# Editing a minibinder against a Halolamina universal stress protein

The target is a nucleotide-binding universal stress protein of the UspA family from Halolamina, possibly a single domain of it. The site is its C-terminal strand and the neighboring helices and loops.

Target sequence: MYRILLPVDHDPDRLDEQLDALFDLPGQAELSVTVIHIHEEVDIPADEAGEYIIDSLNRDIAELQGIPETVDRAVSELEDAGIFDDLQTAVGEPIDEIIEAGESLDVDAYLLAAKRRSPVGKAIFGSVTQGIIARAEQPVIVA

Starting minibinder, 69 residues: SEEIKAYAKEMKESGMKGIAILILPKGGKTEAYIFDKNGNVIASFELKKDEESAKEFRKKLKEAKKKAQ

The predicted pose of the binder on its target:
């Protein structure tokens, strides 16, 4: 089995690019894909009263945000292809949580999209993709 | 190849701890480019879905990881 961690956010176009590349990989029967979604905490500078409110919001952030439609679609398409392994969610900073998951699961690779937009056709990595490339010891597949 | 140069520049500027594989559609086929820890392209090949291509893909990844050490 070749274990892939697939971080999925709210952007359906980024997911499309990830899935297109994933389904172009050779050896489909050997793929095992874990989808991960990170609920980002609110990190806004505030006085002491505002910090209390922000801390309270962050304690419930996963329930308040729910599961994006992109994540539901990713799981469904991977199940239909017979390569879905698991869905994991976490609360925190996306790069840290994704790297922690990739290490904990001992994945063989990460699969990330390039930046969501490049009207001139040039690739510009988003901050999460750049961060994973900079920190991951395992191969990072970018599409 | 200007697109590949742009990706390489981004990877060099961001830094890399391991290798990266860029997958690009190209004229009805899919190409893969393997970048080492310095952001240099060290392999390129077409992705095909047959069993031989699966073995070749994993072999090239293993070789690239070994060279990147």
């Amino acid at each position: 089995m070749y274990r892939i961690l697939l971080p999925v956010d709210h952007d359906p176009d980024r997911l499309d690019e990830q899935l297109d590349a994933l389904f172009d990989l050779p050896g489909q029967a050997e793929l095992s894909v874990t989808v991960i979604h990170i609920h980002e905490e609110v990190d806004i500078p505030a006085d002491e009263a505002g910090e209390y409110i922000i801390d309270s919001l962050n304690r419930d952030i996963a329930e308040l945000q729910g599961i994006p439609e992109t994540v539901d679609r990713a799981v469904s398409e991977l199940e239909d292809a017979g390569i879905f392994d698991d869905l994991q969610t976490a609360v925190g900073e996306p790069i840290d949580e994704i790297i922690e998951a990739g290490e904990s699961l001992d994945v063989d690779a990460y699969l990330l999209a390039a930046k969501r937009r490049s009207p001139v056709g040039k690739a510009i990595f988003g901050s999460v993709t750049q961060g994973i490339i900079a920190r991951a010891e395992q191969p990072v597949i970018v599409a | 190849s200007e697109e590949i140069k742009a990706y390489a520049k981004e990877m060099k500027e961001s830094g890399m701890k391991g290798i990266a594989i860029l997958i690009l559609p190209k004229g009805g086929k899919t190409e893969a480019y393997i970048f080492d820890k310095n952001g240099n392209v060290i392999a390129s090949f077409e992705l095909k879905k047959d069993e031989e291509s699966a073995k070749e893909f994993r072999k090239k990844l293993k070789e690239a990881k070994k060279k990147a050490q």

All structures and outcomes come from comparing predicted interfaces, and none is measured. Each mutant is made from the best binder so far, called the working design, and judged against it. Edited residues always belong to the binder.

## The central strand and its flanks

The first mutant changes Leu22 to Pro and Phe57 to Asn. Leu22, on the first strand, rests against target Val142, while Phe57, on the second helix, covers target Leu25 and Pro26. Predicted binding verdict: greatly worsened. Pro22 hardly reaches Val142, and Asn57 keeps only Pro26. Proline may distort the strand and asparagine is a poor cover for nonpolar surface, so either could be responsible.

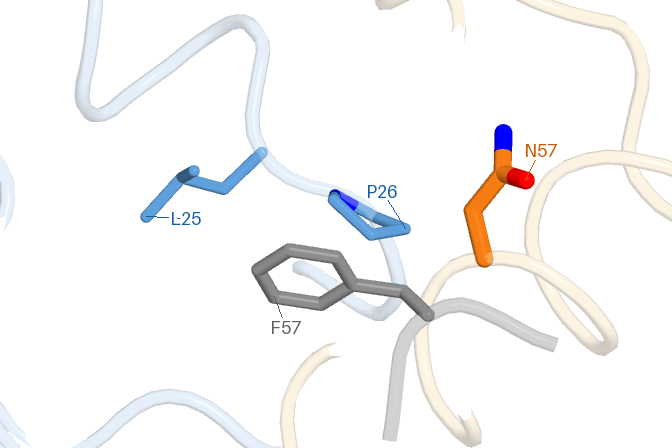
Phe57 to Asn beside target Leu25 and Pro26, with the old side chain gray, the new one orange and target residues blue. In every panel, a dashed line is a polar contact in that particular model; a bond that most other predictions lack is treated as absent in the text.

Next comes Glu10 to Val in the first helix, where the glutamate lies against target Phe125 and hydrogen bonds to target Gln130. The expected effect on affinity is detrimental. Val10 still meets Phe125 but cannot form the hydrogen bond, which probably accounts for the loss.

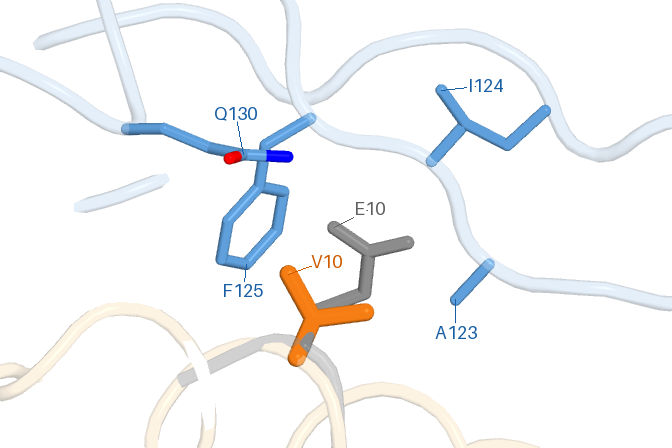
Glu10 to Val near target Phe125 and Gln130.

Met16 to Phe alters a loop residue that leans on target Ile133. The modelled binding outlook is strongly negative. The mutant cannot be placed reliably on the target, so there are no contacts to interpret. A rigid ring may not fit where flexible methionine does.

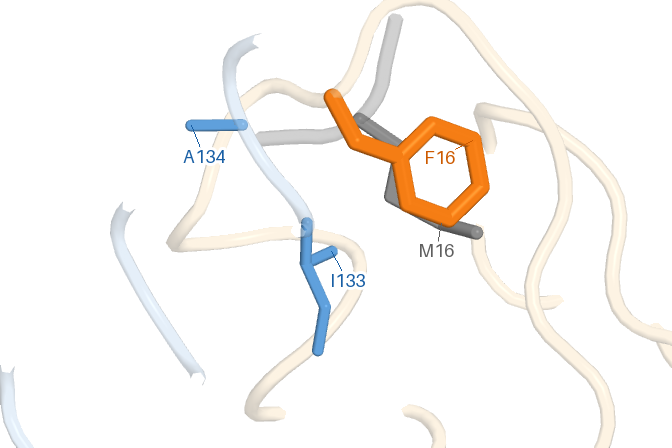
Met16 to Phe with target Ile133 and Ala134.

Lys17 to Arg comes with Ile21 to Leu. The loop lysine contacts target Ile133, Arg135 and Ala136 and forms a salt bridge with Glu137. Ile21 pairs its backbone with target Val140 and Val142 and touches Ile141. With these edits, the binder is predicted to grip the target less well. Both positions keep their partners, and binder Tyr7 gains target Ala114, so the contacts do not explain the decline.

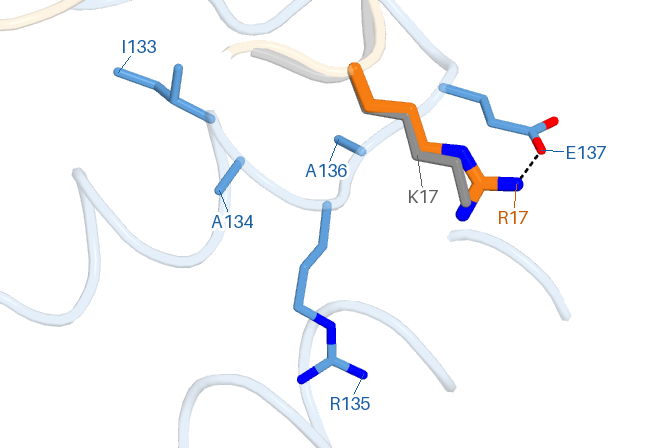
Lys17 to Arg alongside target Ile133 through Glu137.

## The helices over the target surface

Glu3 to Phe and Leu61 to Tyr edit the first and second helices, at residues that only graze target Gly121 and Tyr2, respectively. If they go ahead, the working design is expected to remain much the better binder. No dependable bound arrangement emerges. Added bulk might disturb the binder's fold or fit, but the cause is unresolved.

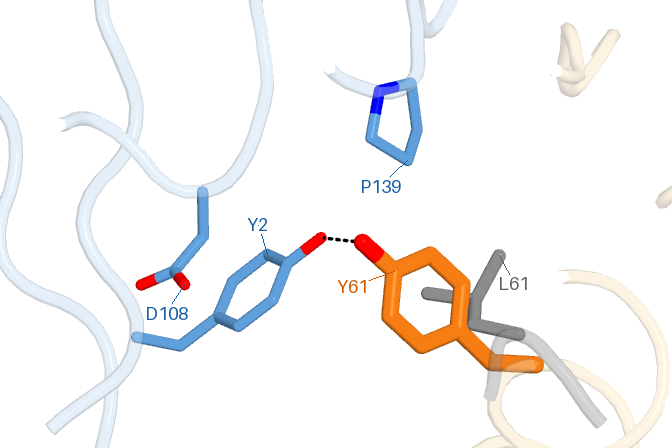
Leu61 to Tyr among target Tyr2, Asp108 and Pro139.

Another mutant pairs Tyr7 to Phe with Leu61 to Asn. Tyr7, in the first helix, sits against target Ala123 and Phe125, and Leu61 skims target Tyr2. The computed verdict is that binding worsens sharply. Phe7 keeps Phe125 and trades Ala123 for target Val142, while Asn61 stays marginal. Both mutants that replace Leu61 fare badly, hinting that it supports the binder's core, though neither isolates it.

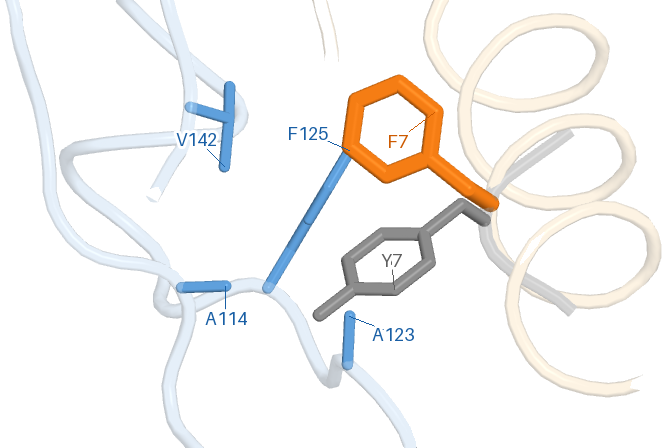
Tyr7 to Phe with target Ala123, Phe125 and Val142.

Tyr7 to Lys and Leu22 to Tyr revisit the residues facing target Ala123, Phe125 and Val142. Predicted effect on affinity: highly detrimental. Lys7 adds a hydrogen bond to the Ala123 backbone, and Tyr22 spreads across this whole patch. The richer contacts do not explain the result. Crowding, or the cost of partly burying a charge, may outweigh them.

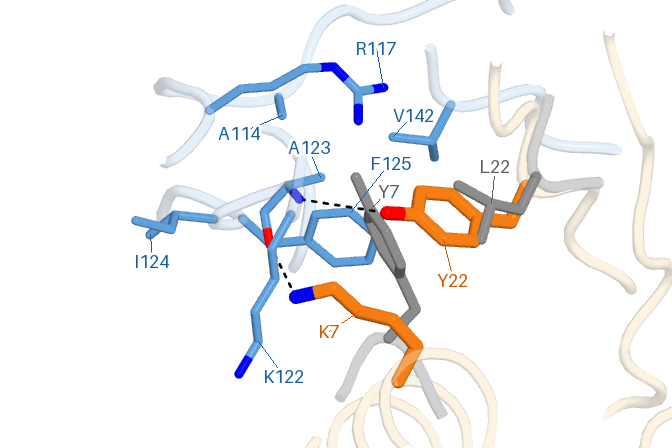
Tyr7 to Lys and Leu22 to Tyr around target Ala123, Phe125 and Val142.

## The loops and the strand pairing

Lys49 to Gln changes a loop residue that hydrogen bonds to the backbone of target Phe23. The predicted binding outlook is positive, and this mutant becomes the working design. Gln49 bonds to the backbone of target Phe23, Asp24 and Leu25. Its neutral amide can both donate and accept hydrogen bonds, which probably suits exposed backbone better than lysine, a donor only.

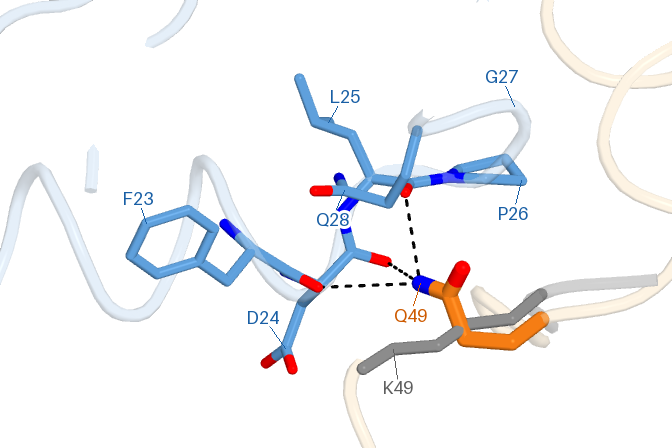
Lys49 to Gln beside target Phe23, Asp24 and Leu25.

Ala6 to Leu accompanies Ile21 to Trp. Ala6, in the first helix, has no lasting target contact, while the Ile21 side chain now meets target Pro139 and Ile141. With both edits, the modelled grip is far weaker. Leu6 brushes target Gly121 and Ile124. Trp21 retains its backbone pairing, but it and binder Ile19 lose Pro139, and binder Leu22 loses target Val142. The large ring may push the strand out of position.

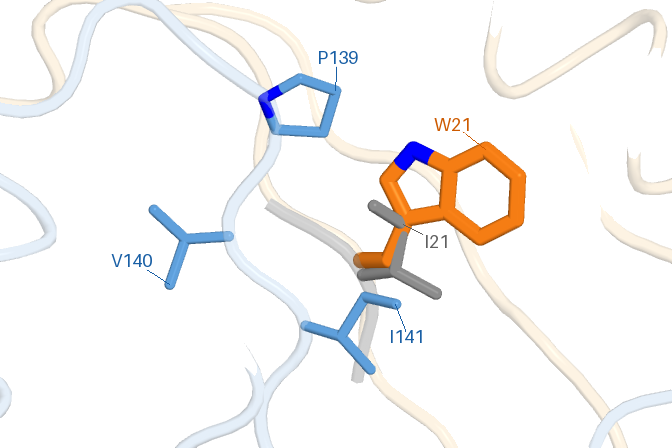
Ile21 to Trp against target Pro139, Val140 and Ile141.

The next edits are Ile19 to Leu and Gln49 to Glu. Strand residue Ile19 touches target Pro139 and pairs with Val140, and Gln49 holds the target backbone from Phe23 to Leu25. If both are made, the working design is predicted to stay far ahead. Leu19 keeps its contacts, but Glu49 only grazes Phe23, and binder Leu22 loses target Val142. A carboxylate cannot donate hydrogen bonds to backbone carbonyls, a plausible cause, although Leu19 may contribute.

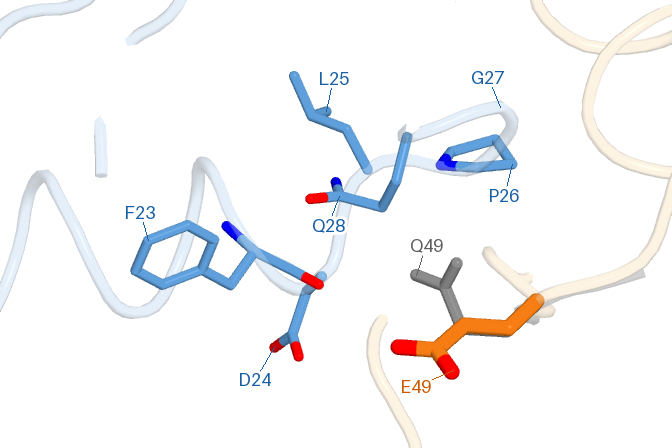
Gln49 to Glu facing target Phe23 through Gln28.

Gln49 to Arg replaces the same backbone-binding amide, this time alone. Computed binding verdict: worsened. Arg49 bonds only to target Phe23, as lysine did. This supports the inference that an amide fits here better than a long, charged side chain.

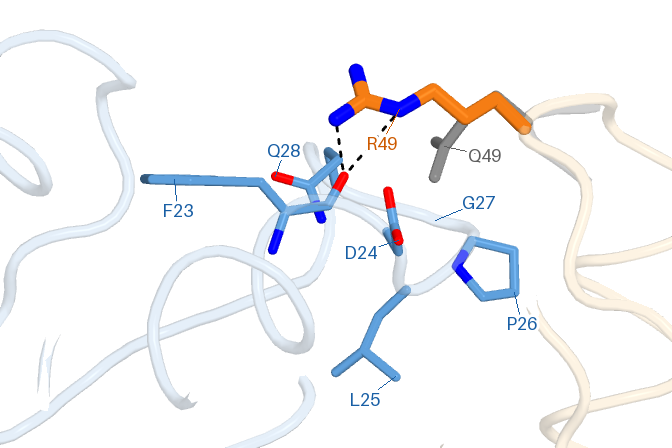
Gln49 to Arg facing target Phe23 through Gln28.

Gly18 to Asn is combined with Gln49 to Lys. The loop glycine makes a backbone hydrogen bond to target Ala136, and Gln49 spans target Phe23 to Leu25. The modelled effect on affinity is detrimental. Asn18 engages target Glu137, Gln138 and Pro139, while binder Lys17 loses its backbone bond to target Ile133. Lys49 gives up the hydrogen bonds to target Asp24 and Leu25. That reversal could explain the decline, leaving the effect of Asn18 uncertain.

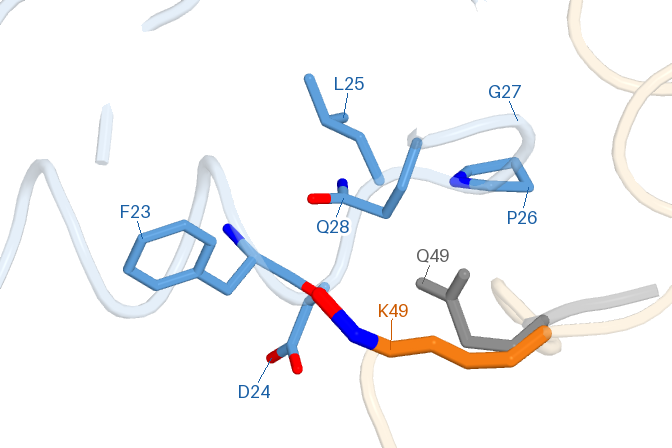
Gln49 to Lys near target Phe23, Asp24 and Leu25.

## The surfaces around the target's terminal strand

Met11 to Leu edits a first-helix residue resting on target Phe125. The computed binding outlook is likely neutral, and the edit is not kept. Leu11 adds target Ile133 while binder Leu22 loses target Val142, changes that may cancel.

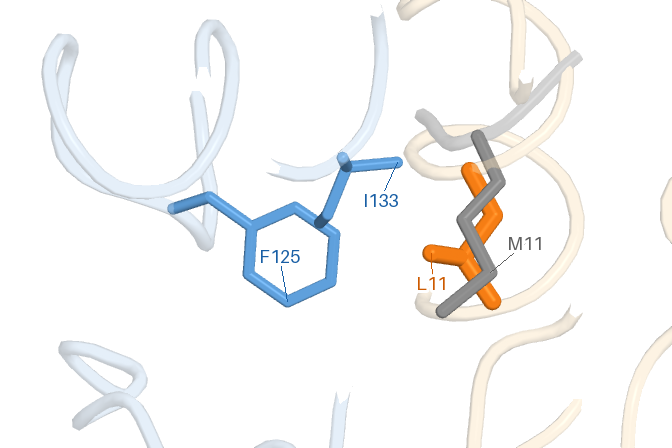
Met11 to Leu with target Phe125 and Ile133.

Ile23 to Leu alters a strand residue that touches target Ala21 and Ile141 and pairs with Val142. With this edit, the binder is expected to grip about as well as before, and Ile23 stays. Leu23 preserves those contacts, suggesting that either aliphatic shape fits.

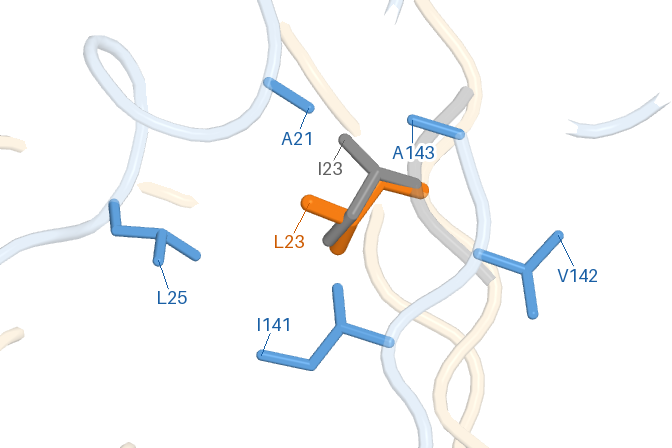
Ile23 to Leu near target Ala21, Ile141 and Val142.

Met11 to Phe comes with Ser14 to Val, a helical turn away. Met11 contacts target Phe125, and Ser14 scarcely reaches target Gln130 and Ala134. If these edits go ahead, the working design is predicted to be outperformed, so both are carried forward. Phe11 meets target Phe125, Ile133 and Val142, and Val14 meets target Phe125, Gln130, Ile133 and Ala134. Fuller nonpolar packing seems to outweigh the backbone bonds lost at binder Lys17 and Gly18, though neither edit can be credited alone.

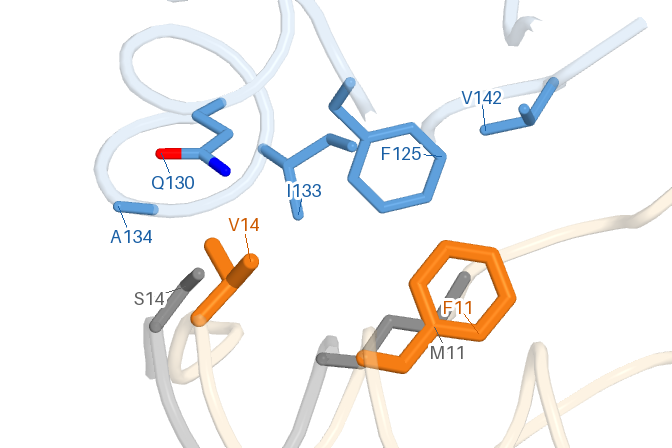
Ser14 to Val and Met11 to Phe among target Phe125, Gln130, Ile133, Ala134 and Val142.

Gly18 to Phe is paired with Lys65 to Gln. Gly18 now only skims target Ala136 and Glu137, and Lys65, in the second helix, touches target Pro139. The predicted verdict is improved binding, and both edits are kept. Phe18 lies along target Glu137, Gln138 and Pro139, Gln65 retains Pro139, and binder Lys17 regains its backbone bond to target Ile133. The ring may steady the binder's loop, but its share cannot be separated from that of Gln65.

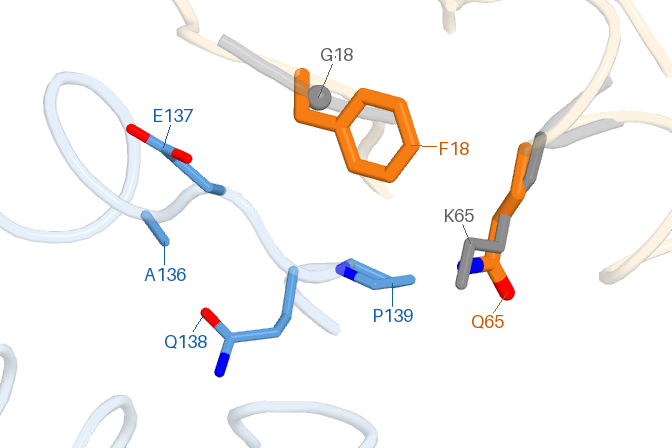
Gly18 to Phe and Lys65 to Gln beside target Ala136 through Pro139.

## The whole interface

The best design overall carries Met11 to Phe, Ser14 to Val, Gly18 to Phe, Lys49 to Gln and Lys65 to Gln. Its interface is modelled with confidence, and it is predicted to bind far better than the starting design.

Final sequence: SEEIKAYAKEFKEVGMKFIAILILPKGGKTEAYIFDKNGNVIASFELKQDEESAKEFRKKLKEAQKKAQ

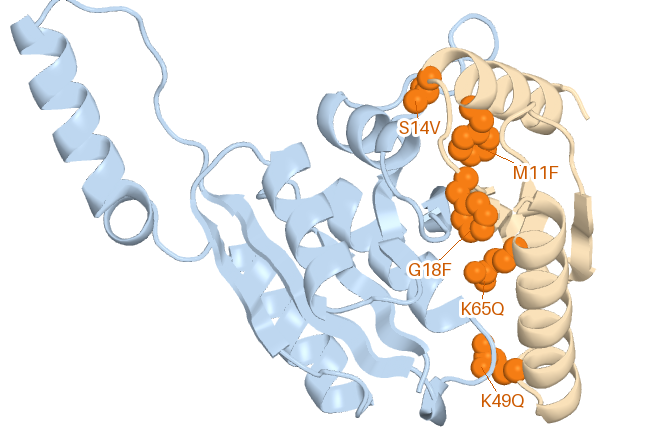
The final complex, with the target pale blue, the binder pale orange and side chains that differ from the start as orange spheres.

The predictions favor a binder strand that pairs with target Val140 and Val142 and carries aliphatic side chains at positions 19, 21, 22 and 23. Leucine can replace isoleucine at 23, but the same swap at 19 or 21 appears only in poorer double mutants.

Around that strand, they favor nonpolar cover. Binder Phe11 and Val14 together fill the patch at target Phe125 and Ile133, binder Phe57 covers target Leu25 and Pro26, and binder Phe18, tested with Gln65, lies against target Pro139. The clearest polar preferences are an amide at binder position 49 for the target backbone from Phe23 to Leu25, and glutamate over valine at binder position 10.

The models argue against a charge at binder position 49 and phenylalanine at 16. Less certainly, because the edits come in pairs, they also discourage proline or large rings in the strand and replacement of binder Tyr7, Phe57 or Leu61.